A tryptophan at the edge: reading a designed interface on a DsrE family protein

The most distinctive residue on this target site is a tryptophan, second from the end of the chain, offering a broad aromatic face on an edge strand. The target is a DsrE family protein from Actinomycetota, possibly just one domain of it. The binder is an 84-residue minibinder.

Target sequence: MNTVILTARDPLRAGDGPHAGRAARDLAVEGHEVVLVLLEDAVVLARAGHRDAVVLEEALHAGVQVLAEEDALERRAVPRVGEGVKTTGMSEVVDLLFGWSARQAWL
Starting binder sequence: SKFSKTIRFILDFLAAVAAKGNDIVKSIYKKVLQLIPSFIESSDESDEIKYRVLERIFVIKLKKLLKENPDLEKAFIEFAKENQ

Structure prediction before any mutation:
Amino acid sequence: MNTVILTARDPLRAGDGPHAGRAARDLAVEGHEVVLVLLEDAVVLARAGHRDAVVLEEALHAGVQVLAEEDALERRAVPRVGEGVKTTGMSEVVDLLFGWSARQAWL
Amino acid sequence: SKFSKTIRFILDFLAAVAAKGNDIVKSIYKKVLQLIPSFIESSDESDEIKYRVLERIFVIKLKKLLKENPDLEKAFIEFAKENQ
């Protein structure tokens, strides 16, 4: 099942860690096609060299496509995303939601 | 209501065109109605952030729809004049 997970959660403020990344990984392990979209403060998780990158690495290894929204990256001065993470425009996120995804969740 | 004026305006336009039997707009309107509860009711993020992102999504989708369908662009202009 084609699934889009969106998150805007600040990884530094969240007490329970990057919940959306773990959920995406677990769904991909179950055989779903998963895209994880990082919006707003969540794009900080994608920064190259970020210490909490382990959850993204695990999601990527499980086959999750990880996208960081380009306007959020610019506003937060994230010049480079980590290996395997792609940048995306909001126009492409809209196409995923209306065309590609059968299920979506905001975590 | 917790919807922005922009989101309401877009919803009202899509509903009016869907009611006239436009199959493309019916499909889009159905998806819009699915997305709202998926985003607003399912997360512990603030409502401000959720509505800001939804507004961006719906504005972009509307712009794409109108660019791809000149007859809908004319209908939108007429709708906007009547509902200012």

Everything here, structures and outcomes alike, is computed; nothing was measured.

That tryptophan is Trp106. In the starting model, the binder's Phe39, Ser43, Glu45 and Val53 all touch it. Beside it, the target's Phe98, Leu97, Val94 and Met90 form a greasy strip, edged by the acidic Glu40, Glu69, Asp71 and Asp95. The binder covers this with its helix 2, helix 3 and the loop between them. Each step below applies its replacements to the template, meaning the best design so far.

Step 1 combines L35M, V53A and I57S. In the template, helix 2's Leu35 covers the target's Phe98 and Gln104; on helix 3, Val53 touches Trp106 and Ile57 sits against Val94 and Leu97. Carrying L35M, V53A and I57S, the complex with the target appears far less stable in the prediction than the template, which stays. The model no longer places the binder with confidence, so new contacts can't be read. One plausible factor is the polar serine facing a greasy patch.

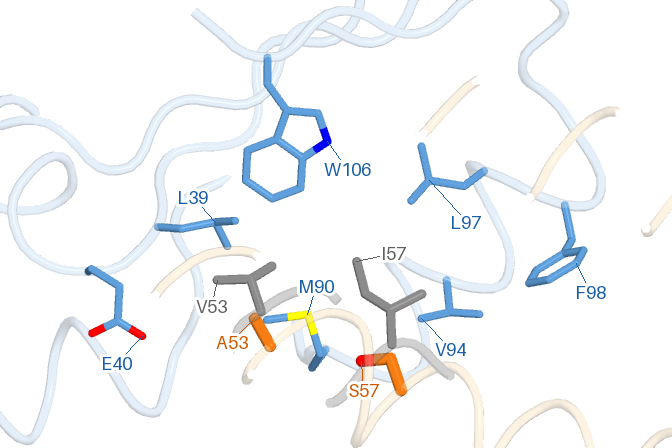
I57S and V53A near the target's Val94, Leu97 and Trp106, with the old side chains gray, the new ones orange and the target's residues blue. Only one of the repeated predictions is pictured each time, with dashes for its possible hydrogen bonds; the text goes by what most predictions agree on, which may be fewer bonds.

Step 2 combines S43V, R52K and K61P. Loop residue Ser43 hydrogen-bonds to Trp106, helix 3's Arg52 forms a salt bridge with Glu40, and Lys61, also on helix 3, lies along Val94 and Phe98. So, the triple variant versus the template: it is predicted to bind much more weakly, and the template stays. Again the binder's placement is uncertain. Proline tends to disrupt helices, which may matter at position 61.

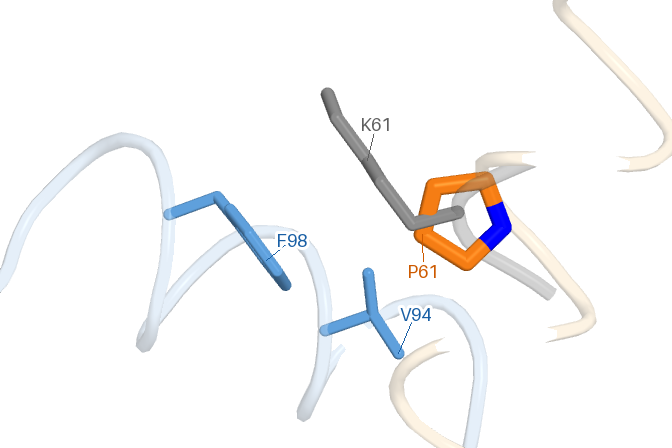
K61P beside the target's Val94 and Phe98.

Step 3 combines S43I, E45F and K61Y. Ser43 and Glu45, both in the loop, touch Trp106, and Lys61 covers Val94 and Phe98. For binding to the target, the set is predicted to be harmful, so the template stays. Phe45 reaches Ala8 as well as Trp106, and Tyr61 keeps its predecessor's contacts, but Ile43 has no steady partner. Isoleucine's side chain cannot replace serine's hydrogen bond, a likely part of the cost.

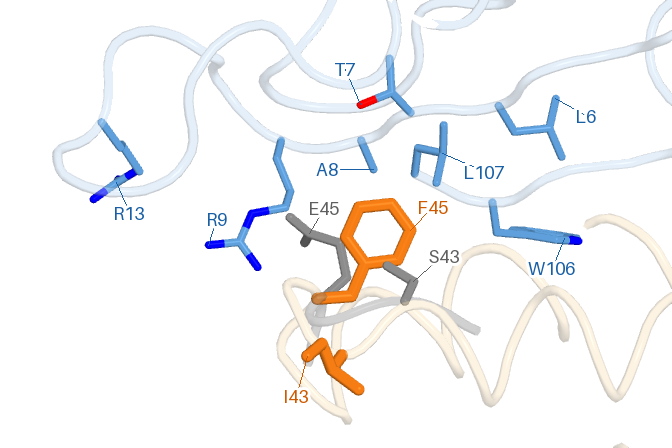
E45F and S43I near the target's Ala8, Arg9 and Trp106.

Step 4 combines K31G, S38D and I60V. On helix 2, Lys31 hydrogen-bonds to the backbone of Leu97 and Ser101 and to Gln104 while covering Phe98; Ser38 only grazes Gln104 and Trp106. Helix 3's Ile60 touches Met90, Ser91 and Val94. The binder is changed by all three, and what follows for binding is a predicted impairment; the template stays. Val60 keeps its partners and Asp38 still only grazes its own. Gly31, with no side chain to reach out, loses nearly everything, which probably hurts.

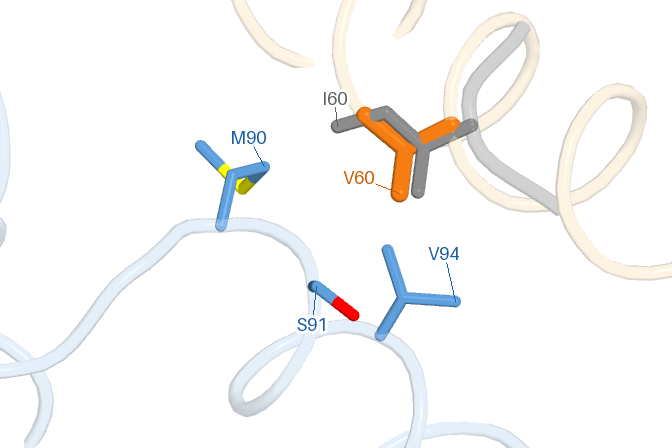
I60V against the target's Met90, Ser91 and Val94.

Step 5 combines L35T, D44E and I49L. Leu35 covers Phe98 and Gln104, loop residue Asp44 pairs with Arg9, and Ile49, at the start of helix 3, has only marginal contacts. Introduced into the template, the set produces a predicted loss in binding, so the template stays. Thr35 hydrogen-bonds to Gln104 but no longer covers Phe98, Glu44 keeps the Arg9 pairing yet sits near the like-charged Asp16, and Leu49 settles on Glu40. The lost greasy cover at position 35 is one likely reason.

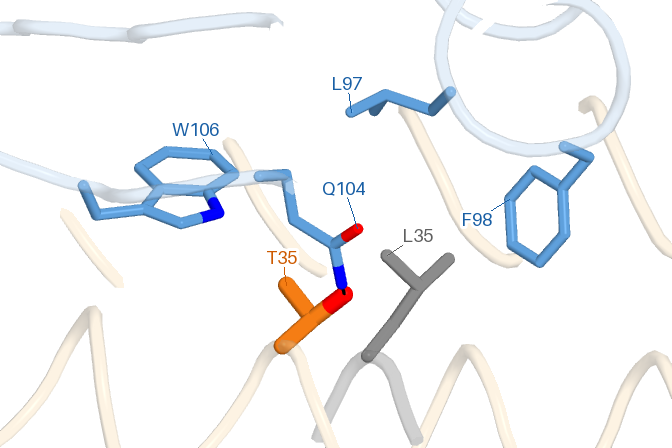
L35T near the target's Leu97, Phe98 and Gln104.

Step 6 combines F39Q, D44A and V53F. Helix 2's Phe39 touches Leu6, Leu97 and Trp106, Asp44 pairs with Arg9, and Val53 rests on Trp106. Carrying these three, the complex is predicted to be about as stable as the template, which is kept. Gln39 finds no steady partner and Ala44 loses the charge pairing, while Phe53 spreads over Leu6, Leu39, Met90, Val93, Leu97 and Trp106. The larger aromatic ring may offset the losses.

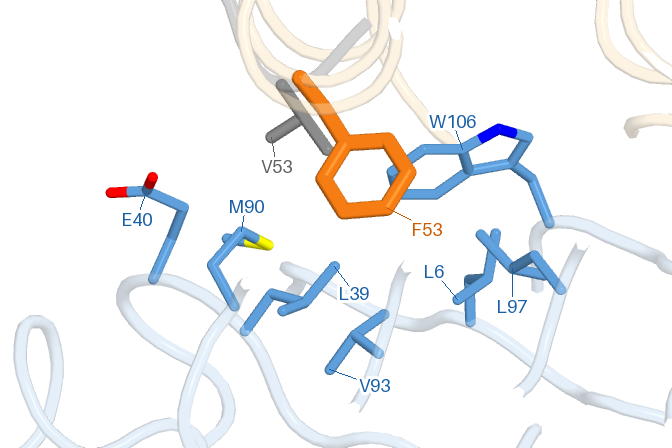
V53F among the target's Leu6, Leu39, Met90 and Trp106.

Step 7 combines K31D, R52Y and V53N. Lys31 bonds to the backbone of Leu97 and Ser101, Arg52 pairs with Glu40, and Val53 touches Trp106. So, this variant versus the template: it is predicted to bind much more weakly, and the template stays. No dependable placement emerges. Tyrosine cannot supply arginine's positive charge opposite Glu40, which may contribute.

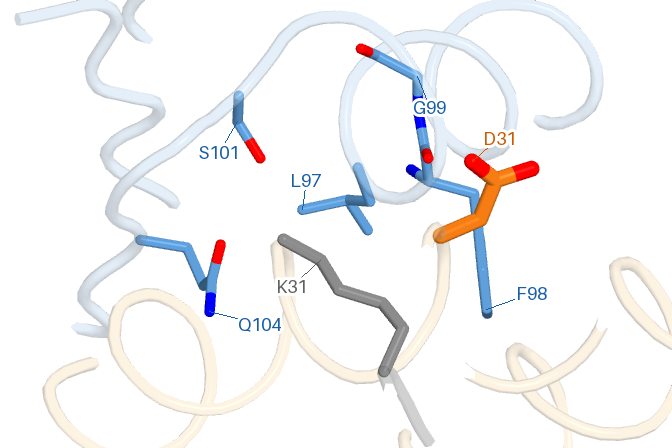
K31D laid onto the earlier design's pose, near the target's Leu97, Phe98 and Ser101.

Step 8 combines L35M, F39I and K50F. Leu35 covers Phe98 and Gln104, Phe39 touches Leu6, Leu97 and Trp106, and helix 3's Lys50 merely grazes Trp106. For binding to the target, the set is predicted to be inconsequential, and the template is kept. Met35 adds Leu97 and Phe50 sits on Ala8 and Trp106, but Ile39 keeps only Trp106, and Arg52 loses its salt bridge. Gains and losses seem to balance.

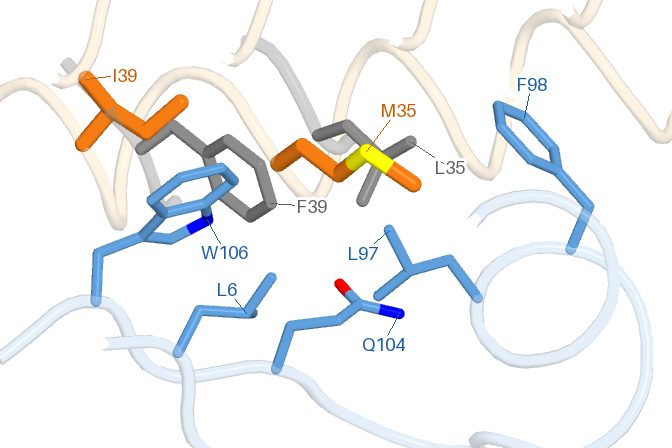
L35M and F39I near the target's Leu6, Leu97, Phe98 and Trp106.

Step 9 combines V53F, R56A and I60T, all on helix 3. Val53 touches Trp106, Arg56 forms salt bridges with Glu69 and Asp71, and Ile60 sits on Met90, Ser91 and Val94. The binder is changed by all three, and the prediction shows no clear net effect on binding; the template is kept. Phe53 reaches Leu6, Leu39, Met90 and Trp106, Ala56 keeps only Met90, and Thr60 holds Met90 and Val94. The bigger ring at 53 may compensate for the lost charge pairs.

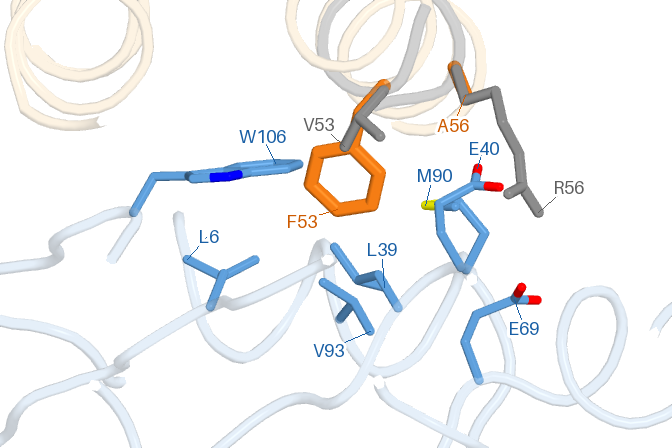
V53F and R56A near the target's Leu39, Glu69, Met90 and Trp106.

Step 10 combines E45L, K61L and K64A. Glu45 rests on Trp106, Lys61 on Val94 and Phe98, and Lys64, late in helix 3, hydrogen-bonds to Ser91 and pairs with Asp95. Introduced into the template, the set produces a large predicted loss in binding, so the template stays. Leu45 shifts to Ala8 and Arg9, Leu61 keeps its contacts, and Ala64 touches nothing steadily. Alanine is too short and uncharged to answer Asp95, a likely contributor.

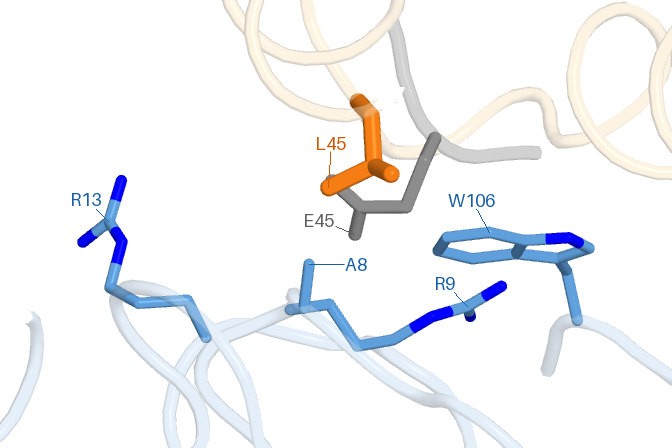
E45L near the target's Ala8, Arg9 and Trp106.

Step 11 combines L35I, F58H and K64F. Leu35 covers Phe98 and Gln104, helix 3's Phe58 also meets Phe98, and Lys64 holds Ser91 and Asp95. Carrying these, the complex appears far less stable in the prediction than the template, which stays. The pose is too uncertain to read. Phenylalanine at 64 has no charge for Asp95, which may be part of it.

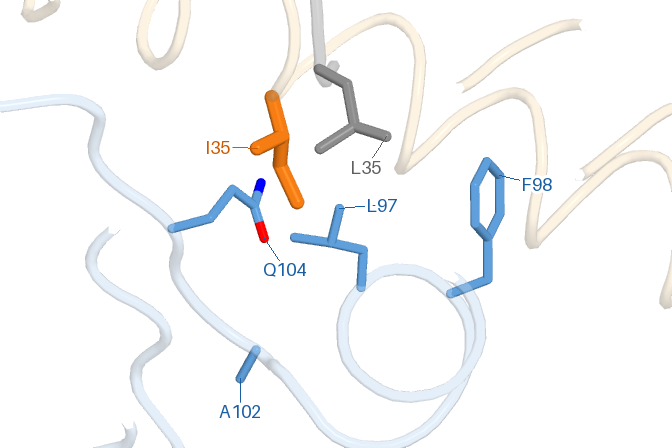
L35I laid onto the earlier design's pose, near the target's Leu97, Phe98 and Gln104.

Step 12 combines K31S, K61Y and K64Y. Lys31 bonds to the backbone of Leu97 and Ser101, Lys61 lies on Val94 and Phe98, and Lys64 holds Ser91 and Asp95. So, this variant versus the template: it is predicted to bind far more weakly, and the template stays. Tyr61 keeps both partners, Ser31 only grazes Phe98, and Tyr64 has no steady contact. Losing lysine's charge near Asp95 is again a plausible factor.

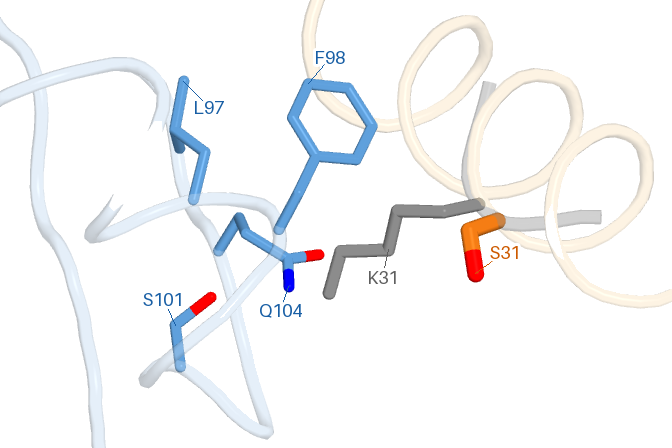
K31S near the target's Leu97, Phe98, Ser101 and Gln104.

Step 13 combines V32A, L35I and K50M. Helix 2's Val32 touches Phe98, Leu35 covers Phe98 and Gln104, and Lys50 grazes Trp106. For binding to the target, the set is predicted to be beneficial, and this variant becomes the template. Ala32 still meets Phe98, Ile35 adds Leu97 while its backbone hydrogen-bonds to Trp106, and Met50 now rests on Trp106. Swapping a charged side chain for a greasy one beside the tryptophan may help.

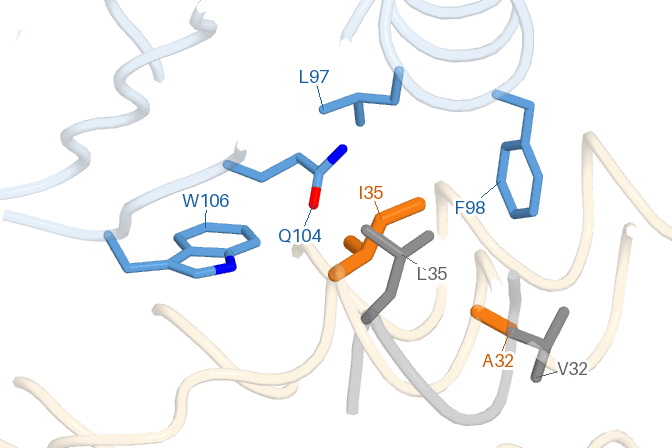
L35I and V32A near the target's Leu97, Phe98, Gln104 and Trp106.

Step 14 combines F3L, K31Q and S42Q. Phe3, in a loop, and Ser42, at the end of helix 2, have no steady target contact; Lys31 covers Phe98 and now bonds only to the backbone of Ser101. The binder is changed by all three, and what follows is a predicted enhancement of binding; this variant becomes the template. Leu3 still touches nothing, Gln31 bonds to the backbone of both Leu97 and Ser101, and Gln42 meets Trp106 and Leu107. Glutamine's greater length than serine's probably helps at 42.

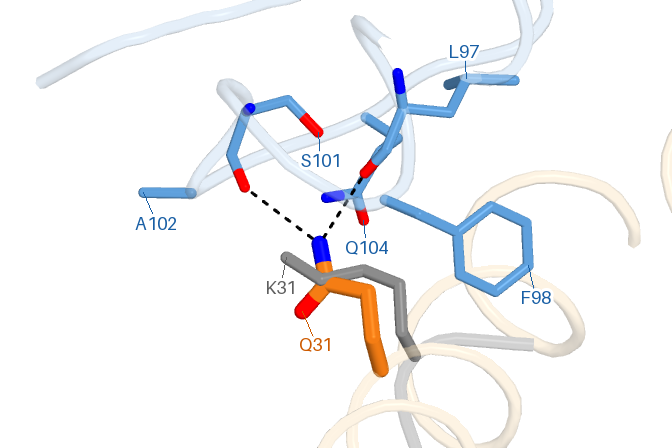
K31Q near the target's Leu97, Phe98 and Ser101.

Step 15 combines A32T, M50F and R52K. Ala32 grazes Phe98, Met50 rests on Trp106, and Arg52 pairs with Glu40. Introduced into the template, the set produces a large predicted loss in binding, so the template stays. Thr32 and Phe50 keep their predecessors' partners, but Lys52 has no steady contact, and Gln31 trades its bonds to Leu97 and Ser101 for one to the backbone of Phe98. The missing charge pair with Glu40 may contribute, though these contacts hardly explain so large a drop.

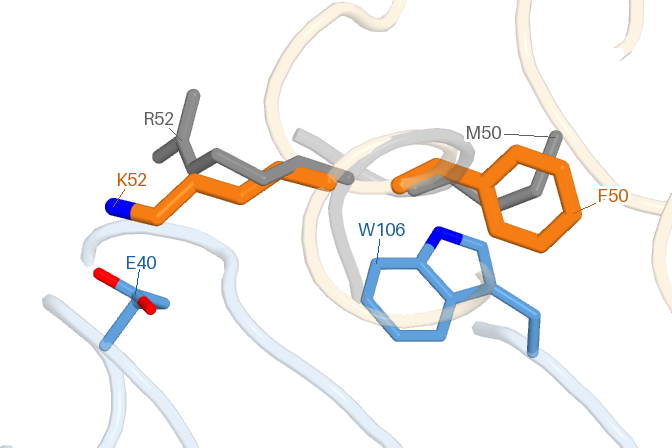
M50F and R52K near the target's Glu40 and Trp106.

Step 16 combines Q31K, M50F and R56K. Gln31 bonds to the backbone of Leu97 and Ser101, Met50 rests on Trp106, and Arg56 pairs with Glu69 and Asp71. Carrying these, the complex is predicted to be less stable than the template, which stays. Lys31 loses the Leu97 bond, Phe50 adds Ala8, and Lys56 turns to Glu40 while sitting near the like-charged Arg75. That repulsion is one possible cost.

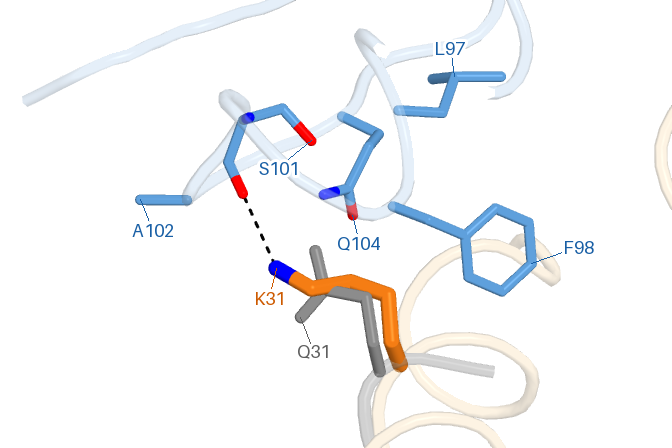
Q31K near the target's Leu97, Phe98 and Ser101.

The best design overall is therefore the one from step 14, carrying F3L, K31Q, V32A, L35I, S42Q and K50M. It is predicted to bind better than the starting design.

Final binder sequence: SKLSKTIRFILDFLAAVAAKGNDIVKSIYKQALQIIPSFIEQSDESDEIMYRVLERIFVIKLKKLLKENPDLEKAFIEFAKENQ

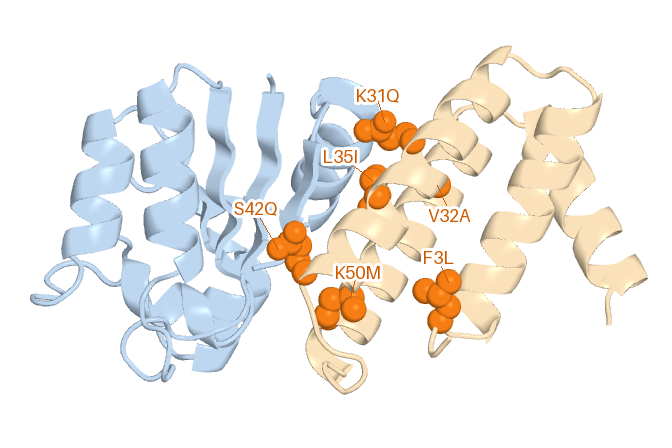
The whole final complex, with the target pale blue, the binder pale orange and the side chains that differ from the start shown as orange spheres.

What does this target want from a binder? The predictions favor a greasy center with well-placed charges around it. Because replacements always came in sets, each lesson is a lean, not a proof.

Across from Phe98 and Leu97, position 35 suits a greasy side chain: isoleucine is in the best design, methionine was tolerated once, and threonine came with a loss. Position 31 suits a side chain long enough to reach the backbone of Leu97 and Ser101. Glutamine is there now, while glycine, serine and aspartate all appeared in weaker sets.

Around Trp106, methionine at 50 and glutamine at 42 arrived with gains. Phenylalanine at 50 touches the tryptophan too, but its sets never beat the template. At 53, valine or phenylalanine looks acceptable, while alanine and asparagine appeared only in sets that fell far behind.

At the charged rim, lysine at 64 has the most consistent support: alanine, phenylalanine and tyrosine there each accompanied a large loss. Arginine at 52, facing Glu40, is also favored over lysine or tyrosine, though its salt bridge vanished in two sets that held level. Arginine at 56 is less clear, since alanine was tolerated alongside a larger residue at 53.

The predictions advise against proline at 61 within helix 3, serine at 57 against the greasy strip, and giving up the lysine that answers Asp95.